Substitutions in a minibinder designed against CarH

The target is CarH, a bacterial helix-turn-helix transcriptional repressor; the sequence used may represent a single domain. Its binding site combines a partly hydrophobic helical surface, bordered by charged side chains, with an N-terminal loop and strands rich in basic residues.

Target sequence: MRRSPLYNGGSMSIGAVSALTGVEVHTLRYWEKEFSEFLKPKRTGGKQRRYSADDVTLILEIKRLLKQEMYSIAGARRVLAQSYRDSTSARTAA

Starting binder, 93 residues: QKEKLAEKLAKRFEKYLEKAIETGADREGFSRAIAKFMKKMNQLDVYDDEDDDDDDDKGSHGKGPDDDAIKEVFRALNEALDEARDAYIKRQQ

Folding the sequences together gives this model.
Amino acid sequence: MRRSPLYNGGSMSIGAVSALTGVEVHTLRYWEKEFSEFLKPKRTGGKQRRYSADDVTLILEIKRLLKQEMYSIAGARRVLAQSYRDSTSARTAA
Amino acid sequence: QKEKLAEKLAKRFEKYLEKAIETGADREGFSRAIAKFMKKMNQLDVYDDEDDDDDDDKGSHGKGPDDDAIKEVFRALNEALDEARDAYIKRQQ
Repeated sequence: MRRSPLYNGGSMSIGAVSALTGVEVHTLRYWEKEFSEFLKPKRTGGKQRRYSADDVTLILEIKRLLKQEMYSIAGARRVLAQSYRDSTSARTAA
Repeated sequence: QKEKLAEKLAKRFEKYLEKAIETGADREGFSRAIAKFMKKMNQLDVYDDEDDDDDDDKGSHGKGPDDDAIKEVFRALNEALDEARDAYIKRQQ
């Protein structure tokens, strides 16, 4: 009787993220494919997605870009690429 | 007992988000508030069904937690997250 914990050492299951962000599970899976260069939740047991706090924050940013700002998927990718390049560069440059 | 813990965590998470907004938190600060919440959620020791299949799953199969008290907590947190995210974005502009 093996079930996925909602929370596991600082990560959340897809169901928990869906409840927390208000983004449906099927949409989270879709966004993972469409934003695969940024949204890369880890997998436990080779199958279960585990979302970090950074992943949840990114999901909320994607939600805003698509739902409030009305960006296309491609437009949202470009916005995220700028934001995440800056964050990654700052960390790497240190 | 779970219900009591869930209510306590919801109130604490709302405080984390309010503080992040108040201090003008950027993405990293907002993410840190979420991380603190997630660490506390470990204490609930709650599981959901294995819903994470790479097949196209279009139903509500394997959606979030089954416990009614935890569902209410997550619903309230979803609303607080939307408000906090909106405030954070307005501050950036």

All structures and changes in binding described here are computed, not measured in the laboratory. Each candidate is made from, and compared with, the best design so far, called the reference. Residues belong to the binder unless assigned to the target.

1. F37→H/N42→E alters helix 2, where F37 rests on target L20 and N42 on target N8. The resulting complex is predicted to be far looser than with the reference, here the starting design. No reliable binding pose emerges. Weaker hydrophobic cover for target L20 may contribute, but the two substitutions cannot be separated.

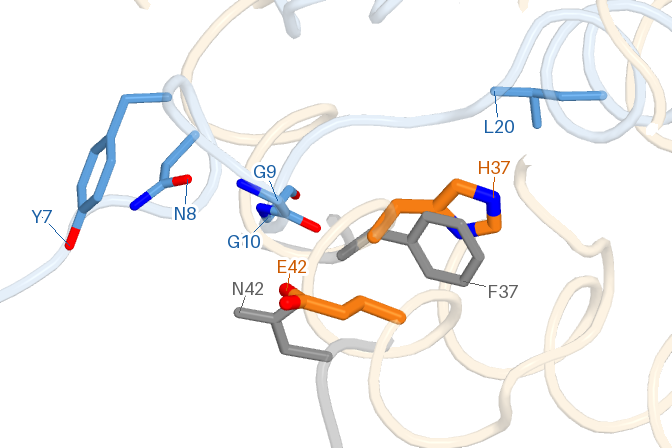
F37→H/N42→E near target Y7, N8 and L20, with old side chains gray, new ones orange and target residues blue. In every panel, a dashed line is a polar contact in that particular model; the text goes by what most predictions agree on, which may be fewer bonds.

2. R27→Y/I34→V replaces an arginine that touches target T57 and Y84 and pairs with target E61, and an isoleucine lying against target A53 and V56. Computed affinity declines sharply relative to the reference. The binder cannot be placed with confidence. Tyrosine cannot form the salt bridge and valine fills less space; either could matter.

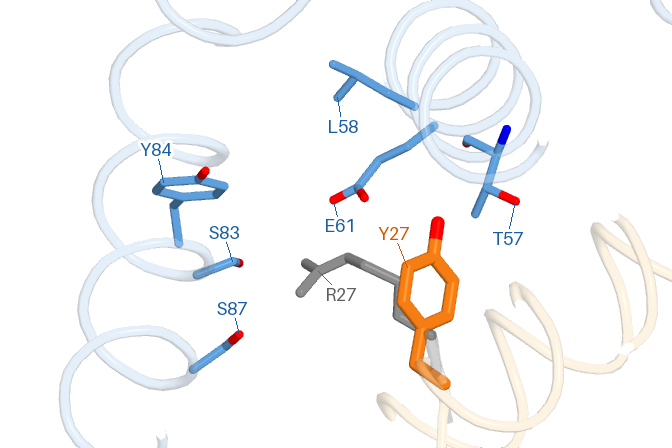
R27→Y with target T57, E61, S83 and Y84.

3. I34→P/I89→H changes I34, beside target A53 and V56, and I89 of helix 3, beside target R64. In the modelled complex, this candidate binds far less favorably than the reference. Its placement is uncertain. Proline lacks a backbone amide hydrogen and may disrupt helix 2, although histidine could share responsibility.

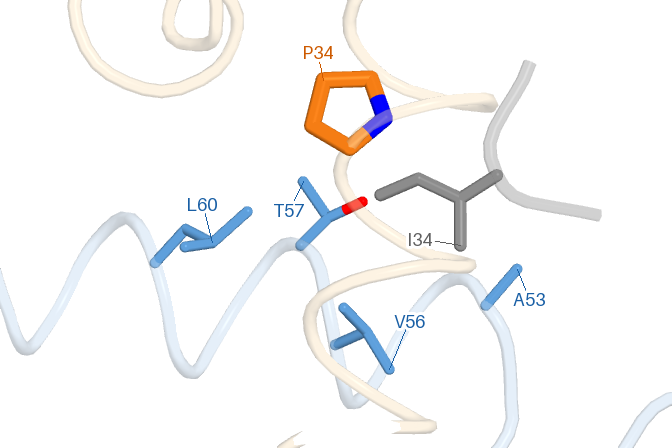
I34→P, laid onto the earlier pose, with target A53, V56 and T57.

4. D52→Q/R85→I replaces a loop aspartate that contacts target I14 and Q48 and forms a salt bridge with target R49, and an arginine against target L60 and E61. The pair is predicted to enhance affinity and becomes the reference. Q52 makes a backbone hydrogen bond with target R29, while I85 keeps the arginine's partners. F74 gains target L20 and I89 gains target E61, though F30 loses target L60. Isoleucine may suit the leucine surface better, but its share is not isolated.

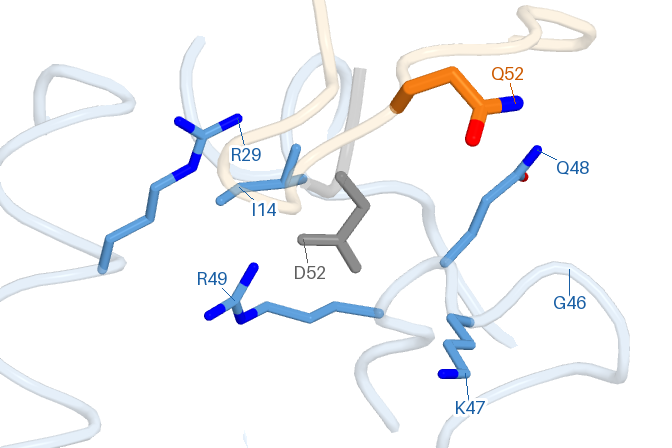
D52→Q with target I14, R29, Q48 and R49.

5. I34→T/I89→E replaces isoleucines that contact target A53, V56 and T57, and target E61 and R64, respectively. The complex is expected to be much looser than with the reference. No dependable pose is found. Both substitutions add polarity where hydrocarbon had packed, and E89 might also repel target E61.

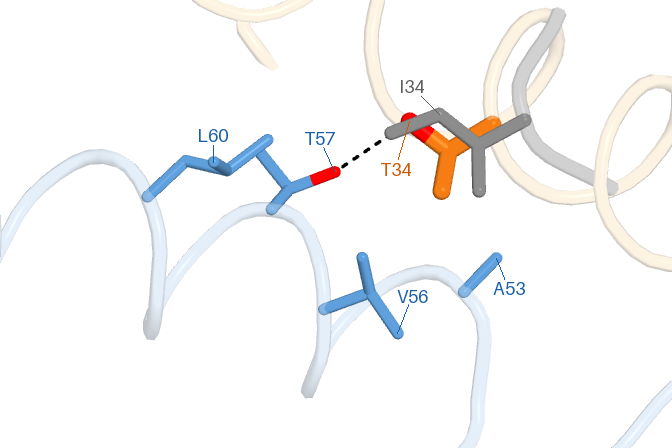
I34→T with target A53, V56, T57 and L60.

6. E28→L/D82→S removes two acids: E28 grazes target L6, and D82 forms a salt bridge with target K63. Predicted affinity declines relative to the reference. L28 has no consistent partner, S82 only brushes target R64 and Q68, and R27 loses a hydrogen bond to target S83. The missing salt bridge is a plausible cause.

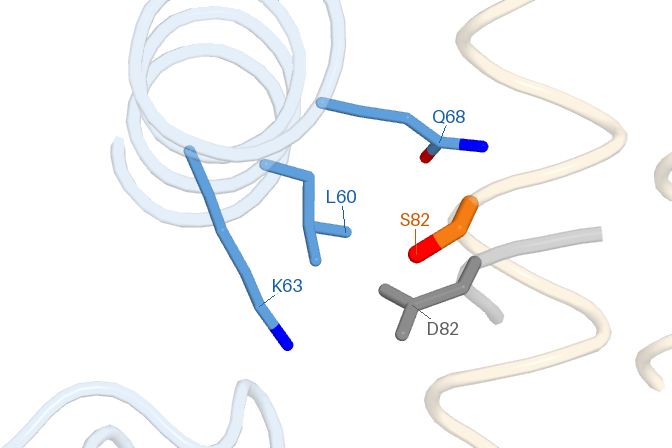
D82→S with target L60, K63 and Q68.

7. S31→F/A35→F enlarges S31, which hydrogen-bonds to target T57, and A35, which lightly touches target Y7, N8, G9 and A53. As modelled, the candidate binds much less favorably than the reference. Its contacts cannot be assigned reliably. The aromatic rings may be too bulky where helix 2 approaches the target, and phenylalanine cannot replace the serine's hydrogen bond.

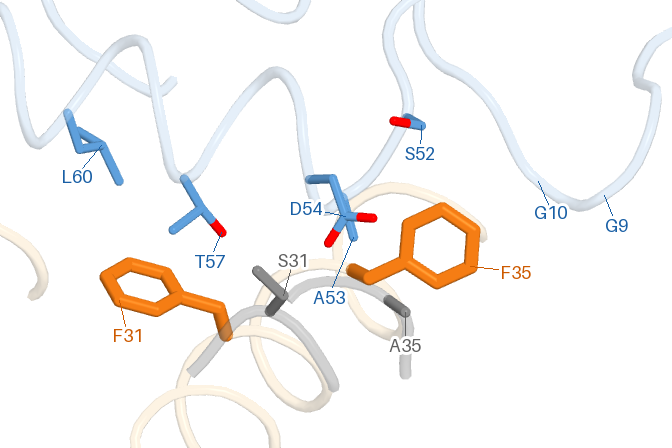
S31→F/A35→F with target G9, A53, D54 and T57.

8. F37→Y/L81→N changes two residues that meet target L20, with L81 also reaching target L60. The pair is predicted to be strongly affinity-lowering. The binder shifts: Y37 makes no lasting contact, and N81 retains only target L60. New contacts, including a hydrogen bond from N78 to target K63, apparently fail to offset the lost packing around target L20.

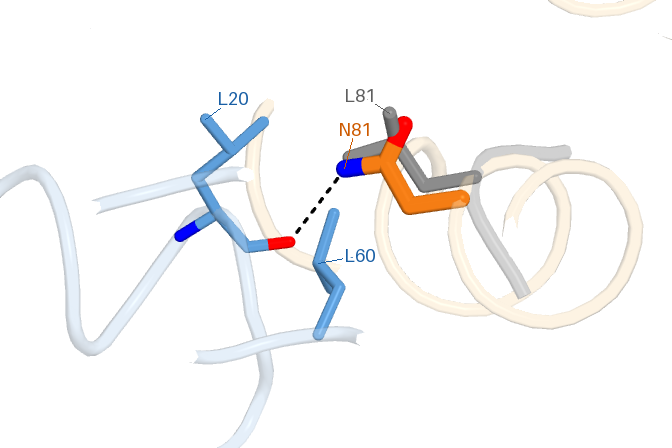
L81→N with target L20 and L60.

9. D82→L/I89→R replaces the salt-bridge partner of target K63 and the isoleucine against target E61 and R64. The predicted complex is far looser than with the reference. L82 still touches target K63 but offers no charge, while R89 brings a positive charge close to target R64. I85 also loses target E61. Lost attraction and added repulsion probably combine along this basic edge.

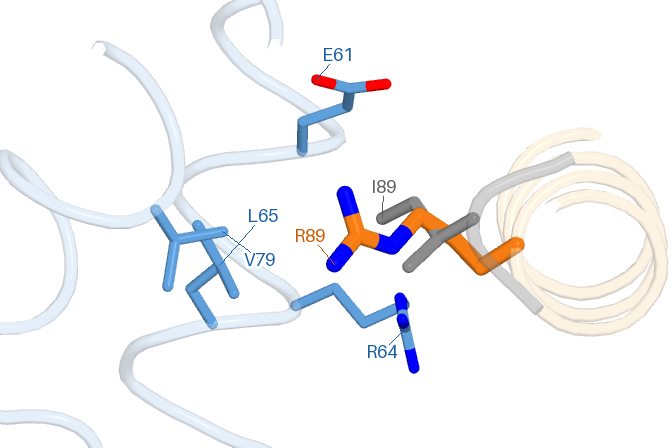
I89→R with target E61, R64 and L65.

10. Y47→L/F74→M changes a loop tyrosine that skims target S11 and a helix 3 phenylalanine against target M12, A19 and L20. Computed affinity improves over the reference, and both substitutions are carried forward. L47 settles against target M12, and its backbone hydrogen-bonds to target S13 and R50. M74 covers target A16, A19 and L20, and R27 gains a salt bridge with target D54. A better-seated loop, methionine's flexibility, or both may explain the gain.

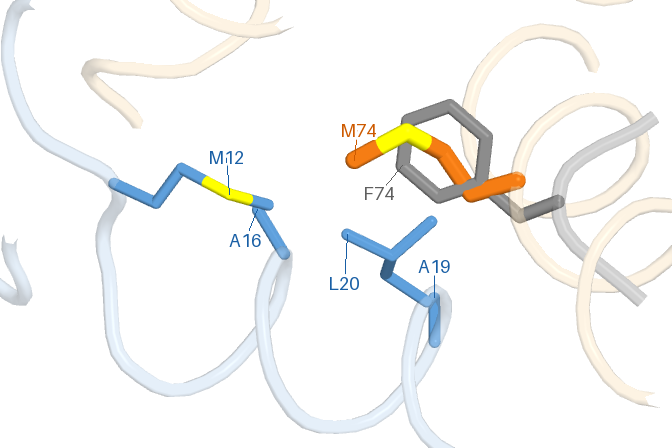
F74→M with target M12, A16, A19 and L20.

11. K39→E/L44→I changes K39, which shares a main-chain hydrogen bond with target G9, and L44, which has no regular target contact. In the model, the candidate binds about as favorably as the reference, which is retained. E39 only grazes target G9 and G10, and I44 remains unengaged. Neither side chain appears to contribute much.

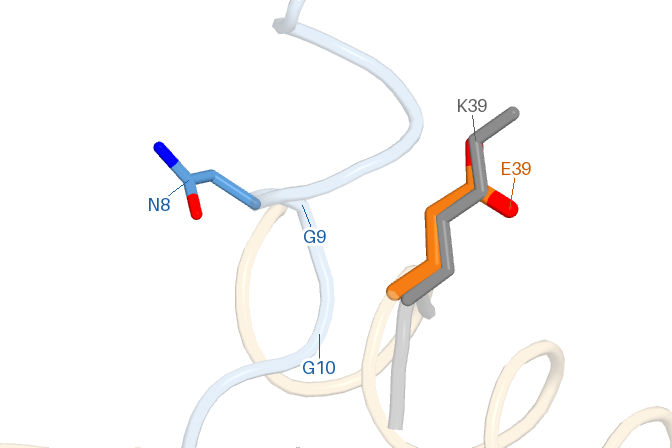
K39→E with target N8, G9 and G10.

12. F30→I/D55→N replaces a phenylalanine lying on target T57 and L60 and a loop aspartate without a stable partner. The pair is predicted to be affinity-enhancing and becomes the reference. I30 scarcely reaches target T57 and N55 stays free, so their own contacts do not explain the result. Elsewhere, D54 meets target Q48, D56 pairs with target R43, and R27 trades its salt bridge with target D54 for a hydrogen bond to target S83. The benefit may be indirect.

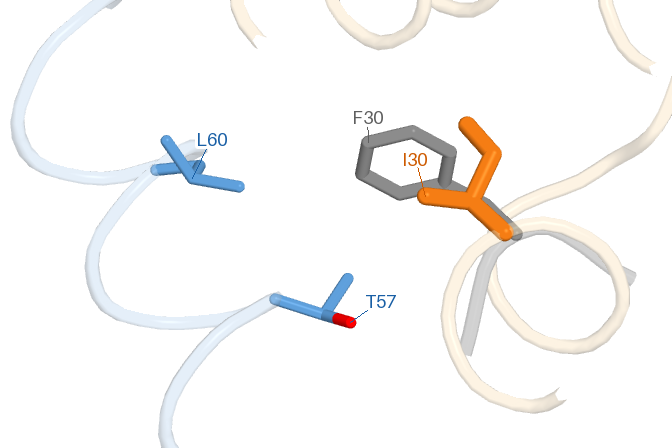
F30→I with target T57 and L60.

13. A35→G/K39→E changes A35, in light contact with target P5 and A53, and K39, against target G9. The complex is expected to be far looser than with the reference. No trustworthy pose results. Because K39→E is tolerated in candidate 11, on an earlier reference, suspicion falls on glycine, which tends to destabilize helices.

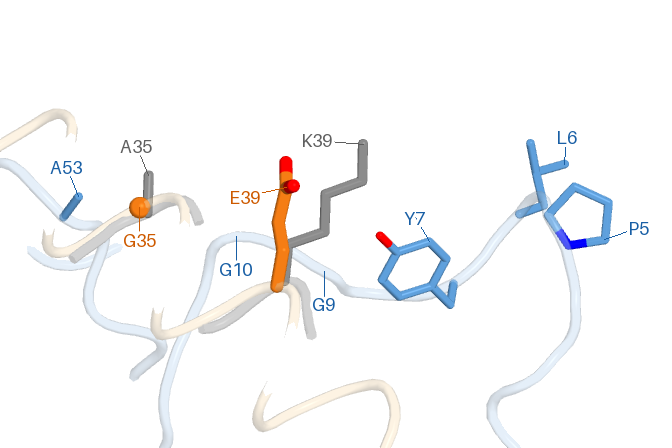
A35→G/K39→E with target P5, G9 and A53.

14. I85→D/I89→Q replaces two isoleucines that contact target R64, with I85 also covering target L60 and E61. Computed affinity falls steeply relative to the reference. The binder's position is unresolved. Polar groups probably suit this packing surface poorly, and D85 could repel target E61.

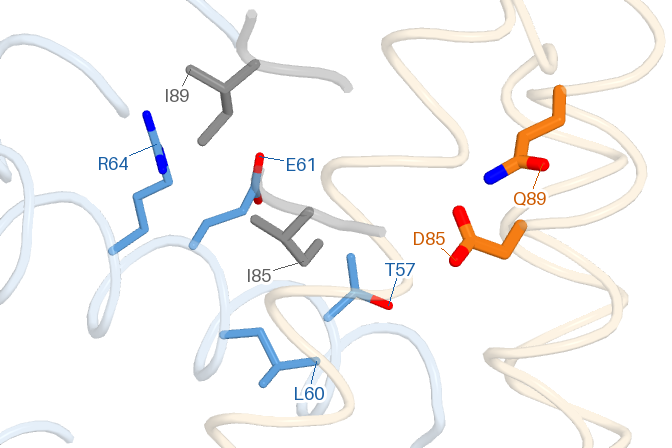
I85→D/I89→Q, laid onto the earlier pose, with target L60, E61 and R64.

15. R27→E/L81→A changes R27, which engages target E61, S83 and Y84, and L81, which spans target L20 and L60. The modelled candidate binds far less favorably than the reference. It adopts no convincing pose. Charge reversal beside target E61 and a cavity between the target leucines are both plausible causes.

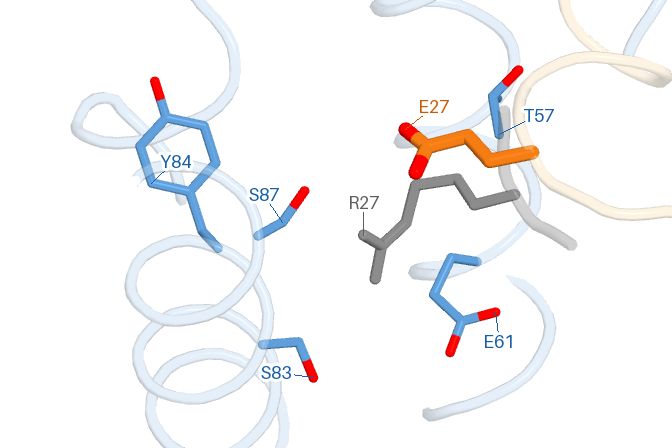
R27→E with target E61, S83 and Y84.

16. A35→H/M38→W enlarges A35, near target P5 and A53, and M38, nestled among target S11, M12, S52 and A53. The pair is predicted to lower affinity greatly. New contacts cannot be established. Crowding along helix 2 is a reasonable inference, as in candidate 7, though either ring could be responsible.

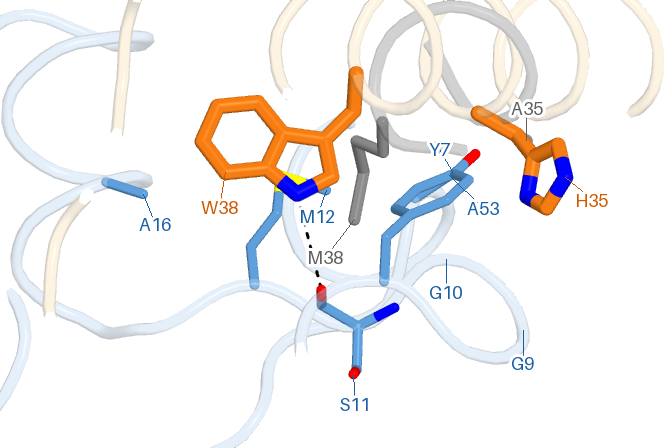
A35→H/M38→W with target G9, S11, M12 and A53.

17. F37→V/N78→L changes F37, now only brushing target L20, and N78, which hydrogen-bonds to the backbone of target A19 and L20. The predicted complex is much looser than with the reference. The binder moves, V37 keeps a marginal contact, L78 finds no consistent partner, and D56 loses its salt bridge with target R43. Leucine cannot supply the asparagine's hydrogen bonds, which may help position helix 3.

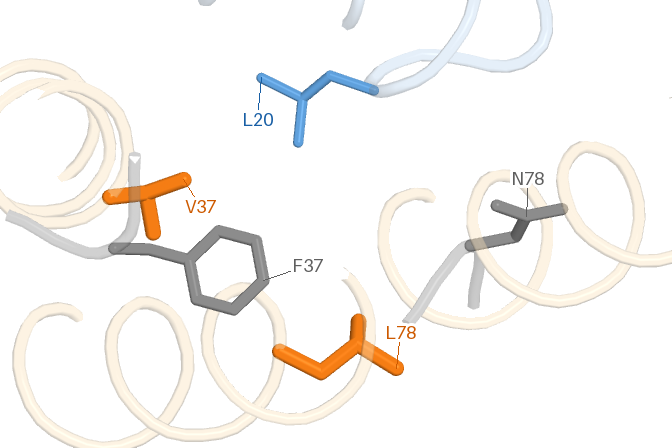
F37→V/N78→L beside target L20, with the old binder laid onto the new pose.

18. A35→V/K71→E replaces the alanine bordering target P5 and A53 and a lysine resting on target A19. Computed affinity drops far below that of the reference. The pose is indeterminate. Valine is larger and less helix-favoring than alanine, which fits the other results at position 35, but an effect of E71 cannot be excluded.

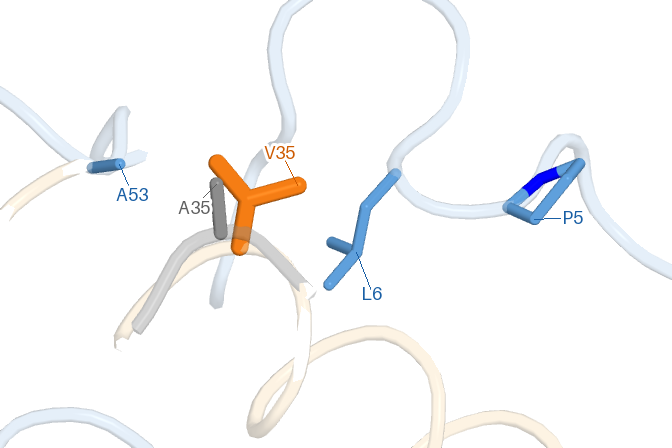
A35→V with target P5, L6 and A53.

19. R27→A/D51→E changes R27, the partner of target E61, S83 and Y84, and D51, which hydrogen-bonds to target S13 and the backbone of target G15. As modelled, the candidate binds much less favorably than the reference. No reliable arrangement is obtained. Alanine cannot reproduce the arginine's polar contacts, and the longer glutamate may misplace the loop's hydrogen bonds.

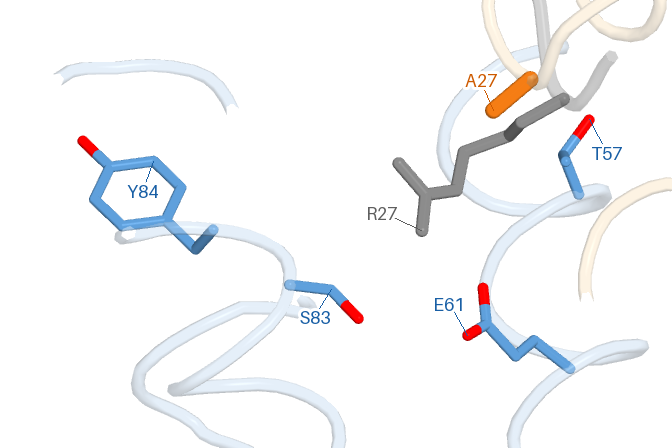
R27→A with target T57, E61, S83 and Y84.

The best design overall is candidate 12, which carries F30→I/Y47→L/D52→Q/D55→N/F74→M/R85→I. It is predicted to bind far better than the starting design, with a confidently modelled interface.

Final sequence: QKEKLAEKLAKRFEKYLEKAIETGADREGISRAIAKFMKKMNQLDVLDDEDQDDNDDKGSHGKGPDDDAIKEVMRALNEALDEAIDAYIKRQQ

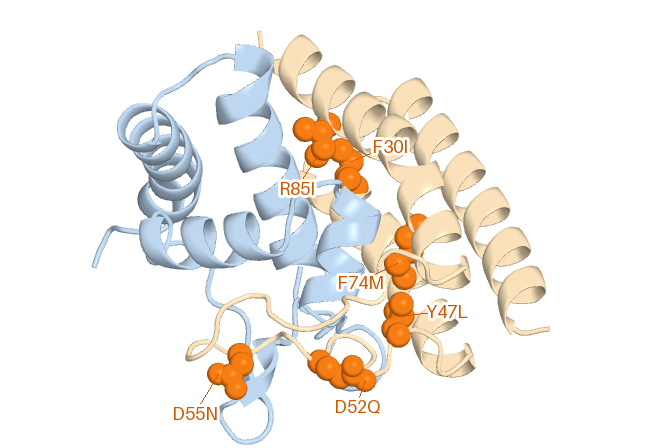
The whole final complex, with the target pale blue, the binder pale orange and side chains that differ from the start as orange spheres.

The predictions favor a binder that lays aliphatic side chains across the target's helical surface: I34 on target A53 and V56, M38 and L47 on target M12, M74, L77 and L81 around target L20, and I85 and I89 along target L60 to R64. Because all substitutions come in pairs, these individual roles remain inferences.

Around that core, the predictions favor matched polar groups: arginine at 27 for target E61, an acid at 82 for target K63, and asparagine at 78 for the backbone of target A19 and L20. Short hydrogen-bonding residues fit at 31 and 51, while loop acids D54 and D56 complement the target's basic strands. Position 35 appears to need the small size and helical preference of alanine, and phenylalanine is best retained at 37.

The predictions disfavor bulky rings at 31, 35 and 38, proline or glycine at the helix 2 contact face, polar replacements at 34, 81 and 89, an acid at 85, loss of the charge at 27 or 82, and like charges beside target E61 or R64.